# Side-chain replacements in a minibinder against the PrcB C-terminal domain

The target was PrcB C-terminal, from Pricia antarctica.

Target sequence: MKKIAFVLSLFFATCTAQKTKVDSTKINVLQNNNPNLSFVAGDAYSGREEAETLIIRDRKSLQKFYSYINRTRKPGMTVPNIDFSNEVAIIRCSGVSEGETLPELYVRDIKSDSIILGVKDIDTKSSSDAITTPFALYKLPDTERVVAIKE

Starting minibinder sequence: LIEEFARKNKYYVRALKSGGKLTEEGYREFDREAKVQERLAKKEIKRKEKELKKNGNSEELEEQIILLEQLKFRFRLIRVVVRRRLKALQ

The predicted pose of the binder on its target:
């Protein structure tokens, strides 16, 4: 029984994080503030069947996301420490995917009151025999602007 | 029984990835098979949950339920992929 759990845990294999930095567009008062989009964590399993993006601004919401994932994991994934007084978290879920590639976000555009993120097309030749629901958690050092996603 | 679910799940995923494109009939058969496996896994979960309630907490039984939930979900994911491919053929 327990050995089946170990074999099936490969279903939730962790992918290596990939950091992506993109240049920001000039903005008046904010010209001296180039937000860095940083990868924090990810996994091949979010349990979410549809592609979606979650903007997370407090620890309670982040814990809720992880508690859902952790209901079918042993051991559960650790909830990352993010300083929400200075940062916003962004979770991208790919929905049902073939392979284990995590979604990759980048900064597409920066406006005075918003930051527009894009999702990179991931063209990988995967030898993985997995059908997964990948997610990736990013953070930005900006709590003031609205964060939105465009593909 | 859990090992049989895992074996069938692995077989279906490999067939979808290594076999390239199937015929429309082939995809419909995979959808029906995965639907049956999803339903059987759900029934097995309910049976084990009833056993857990009667006999009190058991770490082994709880782990079995977790594994079955994962396998049930993986069969549902197979169906999502199959239905997308069917739609693309139509």
């Amino acid at each position: 029984m327990k050995k089946i759990a170990f074999v099936l845990s490969l279903f939730f294999a962790t992918c290596t994080a990939q950091k992506t930095k993109v240049d920001s567009t000039k903005i008046n008062v904010l010209q001296n503030n180039n937000p860095n989009l940083s990868f924090v964590a990810g996994d091949a399993y979010s349990g979410r069947e549809e592609a979606e993006t979650l903007i997370i601004r407090d620890r309670k919401s982040l814990q809720k996301f992880y508690s859902y994932i952790n209901r079918t994991r042993k051991p559960g994934m650790t909830v990352p420490n993010i300083d929400f007084s200075n940062e916003v978290a962004i979770i991208r879920c790919s929905g049902v995917s073939e392979g284990e590639t995590l979604p990759e976000l980048y900064v597409r555009d920066i406006k005075s009151d918003s930051i527009i993120l894009g999702v990179k097309d991931i063209d990988t030749k995967s030898s993985s025999d997995a059908i997964t629901t990948p997610f990736a958690l990013y953070k930005l050092p900006d709590t003031e602007r609205v964060v939105a996603i465009k593909e | 029984l859990i090992e049989e679910f895992a074996r069938k799940n692995k077989y279906y995923v490999r067939a979808l990835k290594s076999g390239g494109k199937l015929t429309e009939e082939g995809y419909r058969e995979f959808d029906r098979e995965a639907k049956v496996q999803e339903r059987l896994a759900k029934k097995e979960i309910k049976r084990k949950e009833k056993e857990l309630k009667k006999n009190g907490n058991s770490e082994e039984l709880e782990e079995q339920i977790i594994l079955l939930e994962q396998l049930k979900f993986r069969f549902r994911l197979i169906r999502v992929v199959v239905r997308r491919r069917l739609k693309a053929l139509q």

All structures and outcomes here come from computational predictions assessed at the binding interface, not from measurements.

## Round 1: V13Y + Q64L

With V13Y + Q64L, the modelled interface deteriorated. The binder's first helix received a large aromatic side chain, and its third helix traded a polar amide for a hydrophobic group. Neither version had a reliable placement on the target, so contacts could not explain the difference. The starting design remained the baseline.

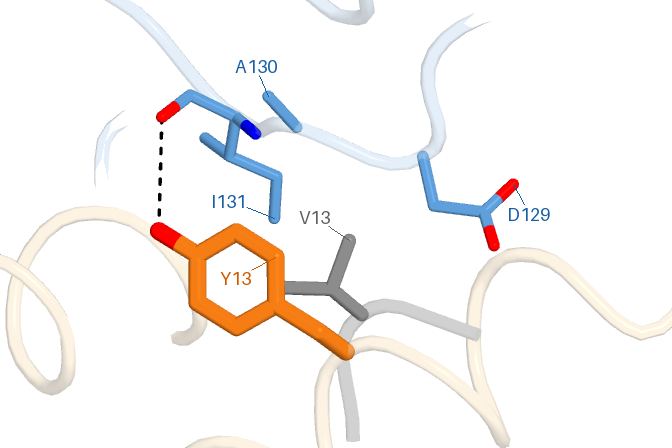
V13Y near the target's Asp129, Ala130 and Ile131, with the old side chain in gray, the new one in orange and target residues in blue. Dashes in these pictures mark polar contacts in a single prediction; a bond that most other predictions lack is treated as absent in the text.

## Round 2: I66E + L67I

The pair I66E + L67I also made the modelled interface deteriorate. It put a negative charge and a differently branched hydrophobic side chain at adjacent positions in the binder's third helix. The binding position was still uncertain, leaving the cause unclear, and both replacements were dropped.

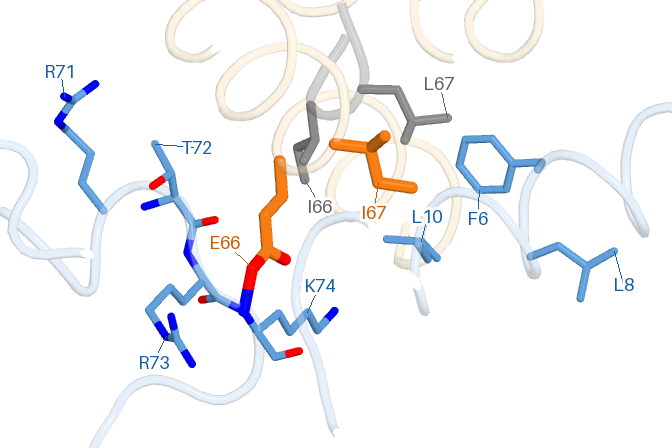
I66E + L67I with target residues including Leu8, Thr72, Arg73 and Lys74.

## Round 3: E63D

E63D improved the modelled interface. The binder now had a credible position on the target, with Asp63 in its third helix forming a salt bridge to the target's Lys74. Aspartate has glutamate's charge on a side chain one carbon shorter, so the benefit may have come from holding that charge at a more suitable distance. This design became the baseline.

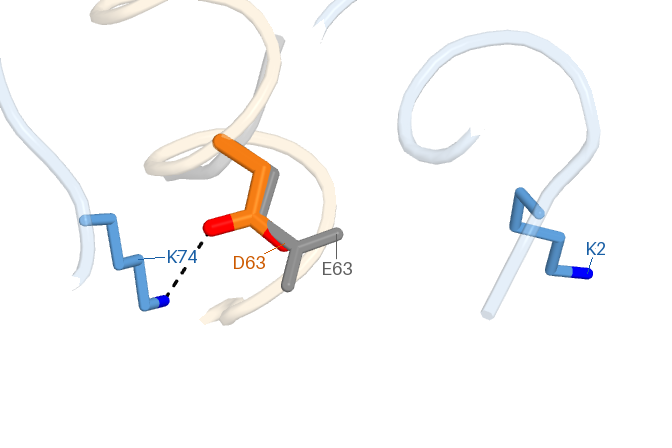
E63D with the target's Lys2 and Lys74.

## Round 4: A6V + R74Q

The modelled interface improved again with A6V + R74Q. In the binder's third helix, Arg74 had rested against the target's Phe11, whereas Gln74 hydrogen-bonded to the backbone of the target's Ile131. An amide suits an exposed loop backbone because it can both donate and accept hydrogen bonds.

Position 6, in the first helix, had no consistent target contact before or after, and the binder's Lys17 lost a hydrogen bond to the backbone of the target's Ser128. Gln74 offered the more visible explanation, but the replacements were not tested separately. Both were carried forward.

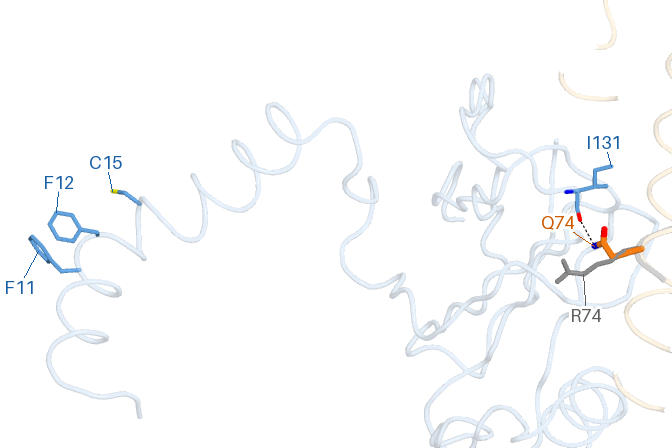
R74Q with the target's Phe11, Phe12, Cys15 and Ile131.

## Round 5: V13T + Q74E

V13T + Q74E caused a large deterioration in the modelled interface. The binder's Val13 had lain against the target's Asp129, and its Gln74 had bonded to the Ile131 backbone. Afterwards, the binder could not be placed reliably. Threonine made position 13 more polar, while glutamate removed the hydrogen-bond donor at position 74 and added a charge. Either could have been responsible, and neither was kept.

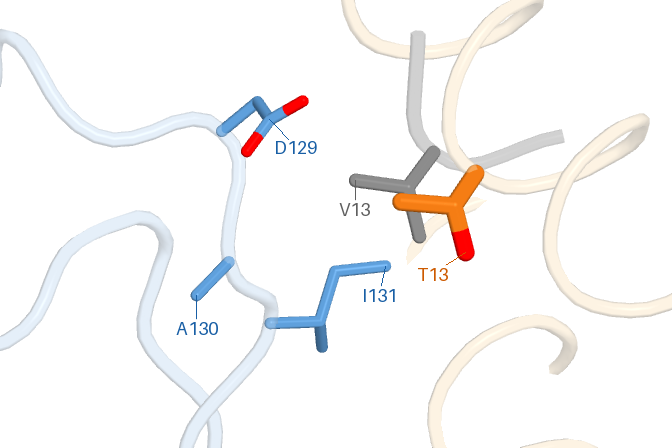
V13T beside the target's Asp129, Ala130 and Ile131.

## Round 6: I78Y + V80F

After I78Y + V80F, the modelled interface deteriorated sharply. In the binder's third helix, Ile78 had only grazed the target's Ile131, while Val80 had sat against the target's Val96. With aromatic rings at both positions, no dependable arrangement emerged. Crowding was a plausible cause, though it could not be assigned to either ring. The baseline stayed as it was.

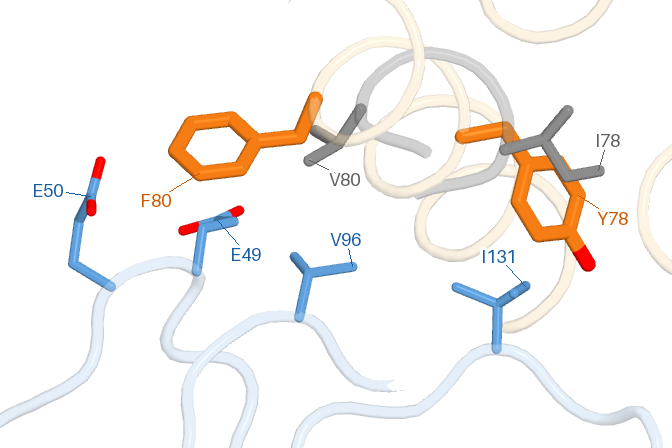
I78Y + V80F with the target's Glu49, Glu50, Val96 and Ile131.

## Round 7: Q74V

Q74V alone made the modelled interface deteriorate severely, and it was discarded. Valine's short, nonpolar side chain could not reproduce the hydrogen bond from the binder's Gln74 to the target's Ile131 backbone, and the placement became uncertain. Since the earlier arginine had allowed a credible complex, this position probably favored a long, polar side chain able to donate hydrogen bonds.

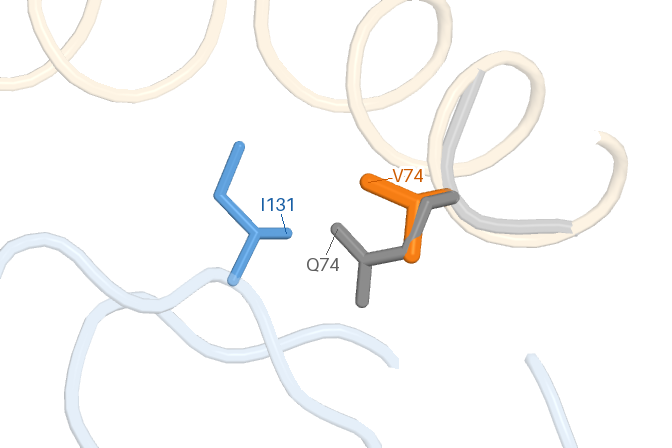
Q74V near the target's Ile131, with the variant overlaid on the earlier design's pose.

## Round 8: F73H

The modelled interface deteriorated greatly with F73H. Phe73, in the binder's third helix, had nestled against the target's Tyr45, Gly47, Glu49 and Thr133. With histidine's smaller, more polar ring, the binder had no well-defined position. The contacts did not reveal which property of histidine was at fault, and phenylalanine stayed in the baseline.

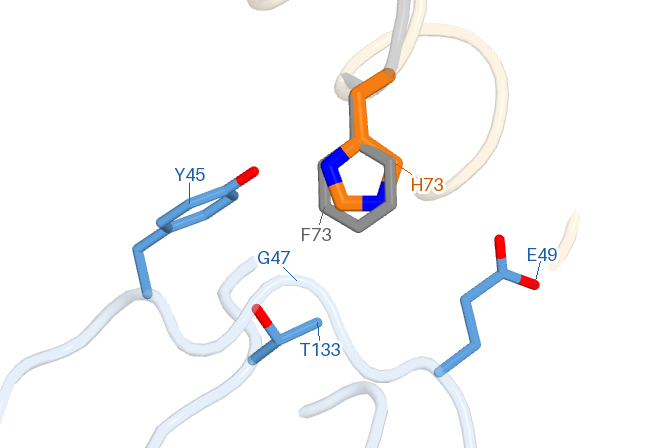
F73H among the target's Tyr45, Gly47, Glu49 and Thr133, with the variant overlaid on the earlier design's pose.

## Round 9: Q70Y

Q70Y brought a steep deterioration in the modelled interface and was not retained. Gln70, in the binder's third helix, had hydrogen-bonded to the backbone of the target's Thr72, while the tyrosine variant could not be docked with any certainty. A bulkier side chain may have fitted poorly where the amide approached the target's main chain.

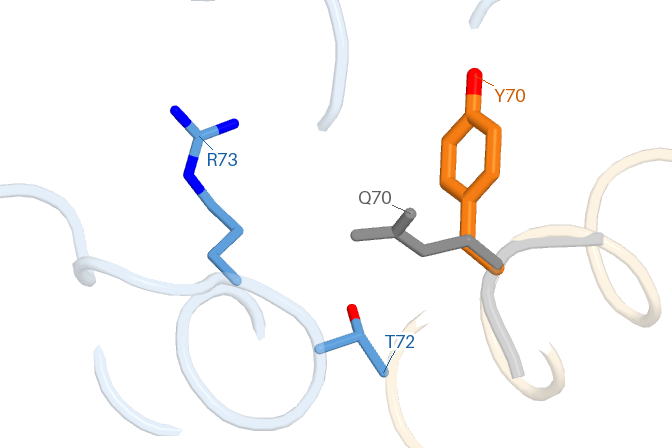
Q70Y near the target's Thr72 and Arg73, with the variant overlaid on the earlier design's pose.

## Round 10: E59Q

With E59Q, the modelled interface deteriorated heavily. Glu59, in the binder's third helix, had formed a salt bridge with the target's Lys74, but Gln59 only brushed that lysine. Glutamine nearly matches glutamate in shape, which suggested that the charge was what mattered in this arrangement. The baseline kept Glu59.

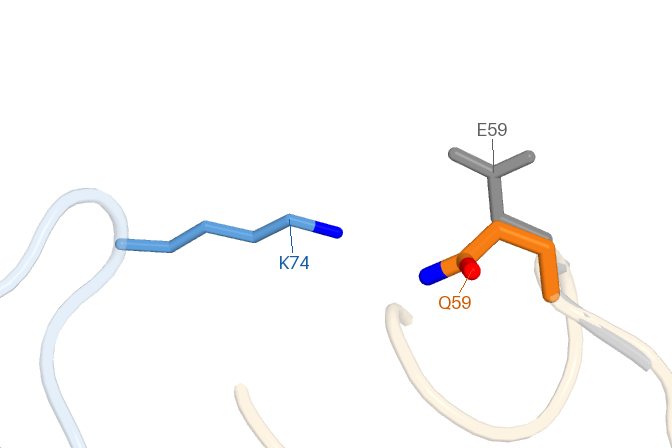
E59Q beside the target's Lys74, with the old binder overlaid on the new pose.

## Round 11: E59H + I66L

Combining E59H + I66L made the modelled interface deteriorate drastically. The binder's Glu59 had paired with the target's Lys74, and its Ile66 had leaned on the target's Thr72. The variant had no trustworthy placement. Losing the negative charge may have been enough, as in the previous round, but leucine's different branching could also have contributed. Both replacements were set aside.

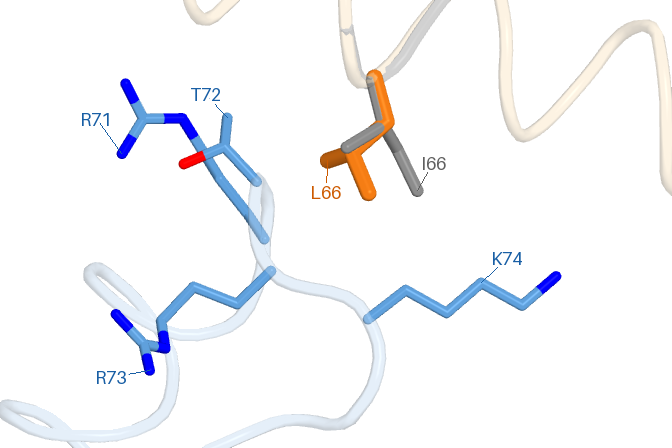
I66L near the target's Arg71, Thr72, Arg73 and Lys74, with the variant overlaid on the earlier design's pose.

## Round 12: I66T

I66T led to a major deterioration of the modelled interface. Threonine kept isoleucine's branching near the backbone but was smaller and more polar, and the binder no longer settled into a clear position. The hydrophobic surface that the binder's Ile66 had offered the target's Thr72 probably helped seat the helix. Ile66 was retained.

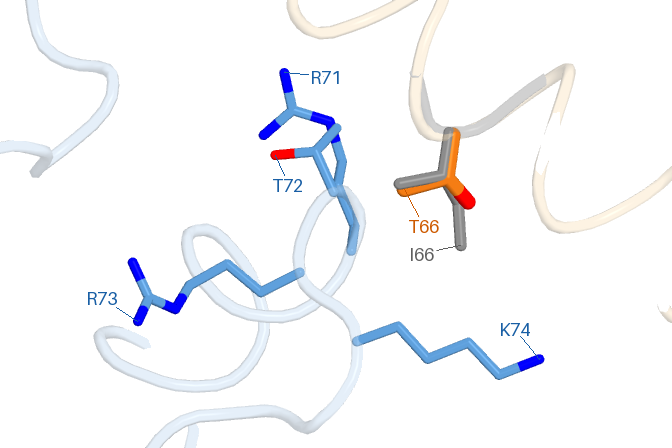
I66T near the target's Arg71, Thr72, Arg73 and Lys74, with the variant overlaid on the earlier design's pose.

## Round 13: L16A + R85F

The modelled interface deteriorated a great deal under L16A + R85F. Leu16, in the binder's first helix, had made only marginal contact with the target's Ile131, while Arg85, in the third, had formed a salt bridge with the target's Glu98. The variant's position was unresolved. Phenylalanine could not supply the charge pair, but shrinking Leu16 might also have loosened the binder's own fold. Neither replacement entered the baseline.

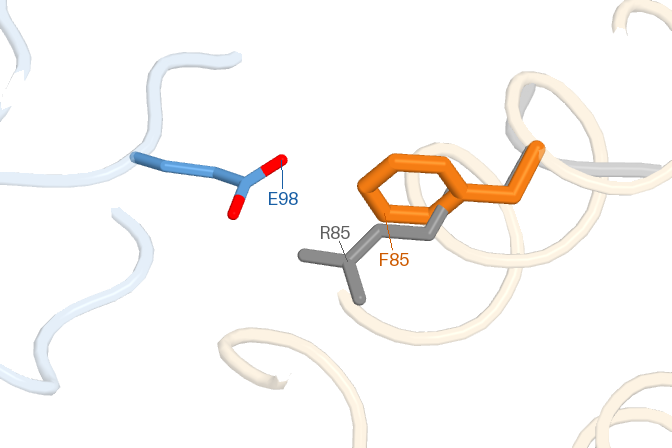
R85F near the target's Glu98, with the variant overlaid on the earlier design's pose.

## Round 14: E59M

E59M made the modelled interface deteriorate, though less than E59Q had, and it was also dropped. The binder's salt bridge to the target's Lys74 gave way to a glancing contact from Met59. This again pointed to the lost charge, although the contacts did not explain why methionine was the milder replacement.

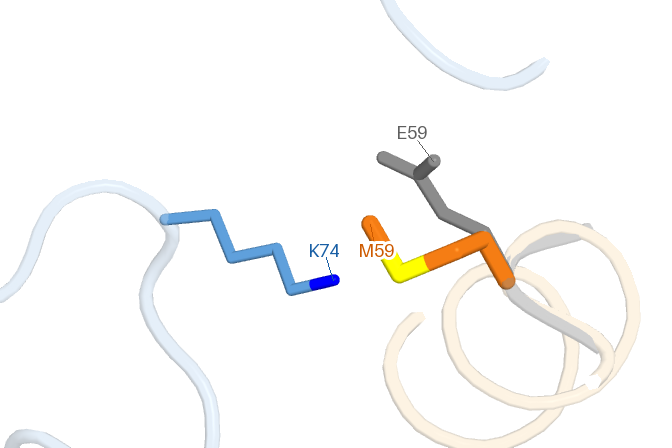
E59M beside the target's Lys74, with the old binder overlaid on the new pose.

## Round 15: F73E

F73E improved the modelled interface greatly and became the baseline. Where the binder's Phe73 had touched the target's Tyr45, Gly47, Glu49 and Thr133, Glu73 lay against Tyr45 and hydrogen-bonded to it. A flexible side chain ending in a carboxylate is a good partner for a tyrosine hydroxyl.

The binder also shifted. In its first helix, Asn9 gained a hydrogen bond to the backbone of the target's Asp129, Lys10 came against that aspartate, and Val13 met the target's Ala130. Meanwhile, the binder's Lys17, Glu59 and Ile66 lost their respective contacts with the target's Asp129, Lys74 and Thr72. The gain therefore probably reflected the new arrangement as a whole, which no longer used the Glu59 salt bridge.

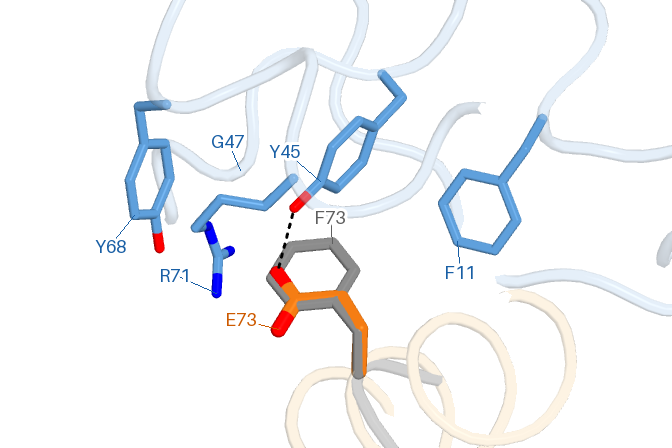
F73E with the target's Phe11, Tyr45, Gly47, Tyr68 and Arg71, with the old binder overlaid on the new pose.

## Round 16: Q70R

With Q70R, the modelled interface deteriorated sharply. Like Gln70, the binder's Arg70 touched the target's Thr72 and bonded to its backbone, and it also reached the target's Leu8 and Phe12. However, the binder's Asn9 lost its hydrogen bond to the target's Asp129, and its Lys17 lost those to the target's Lys125 and Ser126. The larger side chain may have nudged the first helix away from that loop, at a cost exceeding any local gain. Gln70 stayed.

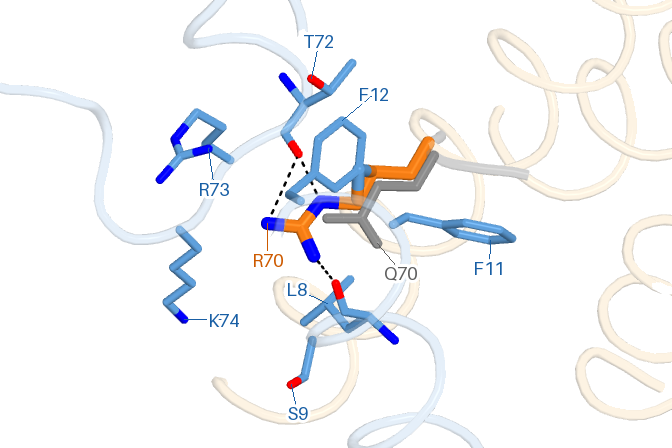
Q70R with target residues including Leu8, Phe12 and Thr72.

## Round 17: R14K

R14K preserved the charge, yet the modelled interface deteriorated severely. Arg14, in the binder's first helix, had formed a salt bridge with the target's Asp129, whereas Lys14 made no lasting target contact. The binder also lost the Asn9 and Lys10 contacts with Asp129, along with the hydrogen bond from its Lys17 backbone to the target's Lys125. Arginine's longer reach and broad guanidinium group probably secured the loop in a way lysine could not. The baseline was unchanged.

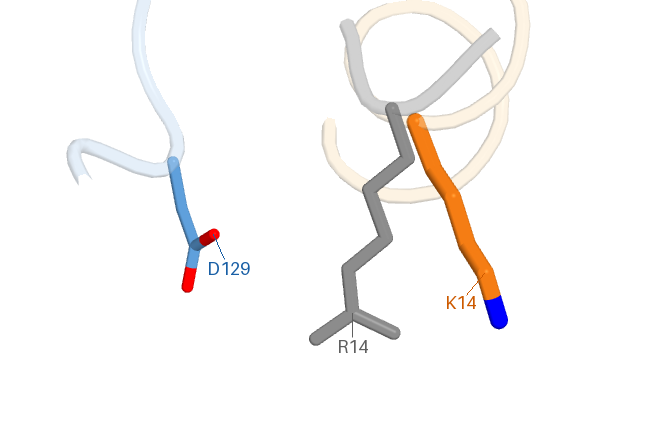
R14K beside the target's Asp129.

## The resulting design

The best design overall came from round 15 and carried A6V + E63D + F73E + R74Q. Its modelled interface was greatly improved over the start and was predicted with confidence.

Final sequence: LIEEFVRKNKYYVRALKSGGKLTEEGYREFDREAKVQERLAKKEIKRKEKELKKNGNSEELEDQIILLEQLKEQFRLIRVVVRRRLKALQ

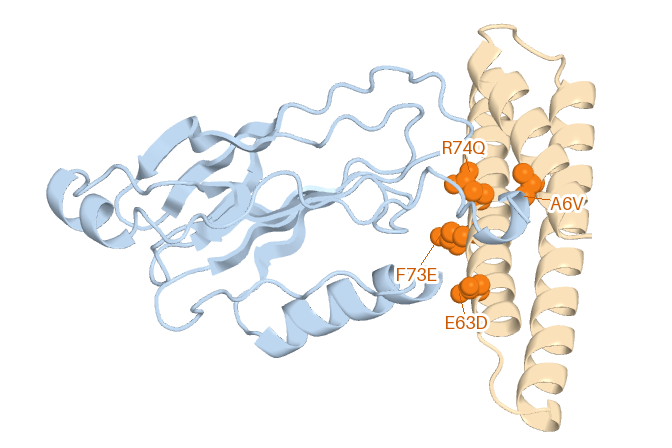
The whole final complex, with the target in pale blue, the binder in pale orange and side chains that differ from the start as orange spheres.

## What the predictions favored for this target

The predictions favored a largely polar grip on the target's loops. The binder's first helix held the stretch from Lys125 to Ile131, using Arg14 for a salt bridge to Asp129, Asn9 and Lys17 for hydrogen bonds, and compact Val13 for close contact.

In the binder's third helix, the best-supported choices were aspartate at 63 facing the target's Lys74, glutamate at 73 for Tyr45, and glutamines at 70 and 74 for the backbones of Thr72 and Ile131. The binder's Glu62 also paired with Lys74, while its hydrophobic Ile66 lay against the target's Arg73 and Lys74. Further along, the binder's Leu77, Val80 and Val81 together covered the target's Val96, Ile131 and Thr133, and its Arg76, Arg84 and Arg85 paired with the target's Glu49, Glu50 and Glu98, respectively. Most of these latter positions were never tested individually.

The predictions disfavored lysine at binder position 14, threonine at 66, bulkier side chains at 70, histidine at 73, valine at 74, and aromatic rings at 78 and 80 together. Removing the charge at 59 was costly while it paired with the target's Lys74, but was not retested after the binder shifted. Above all, they favored preserving the hydrogen bonds and salt bridge to the loop around the target's Asp129, whose loss appeared to outweigh extra contact elsewhere.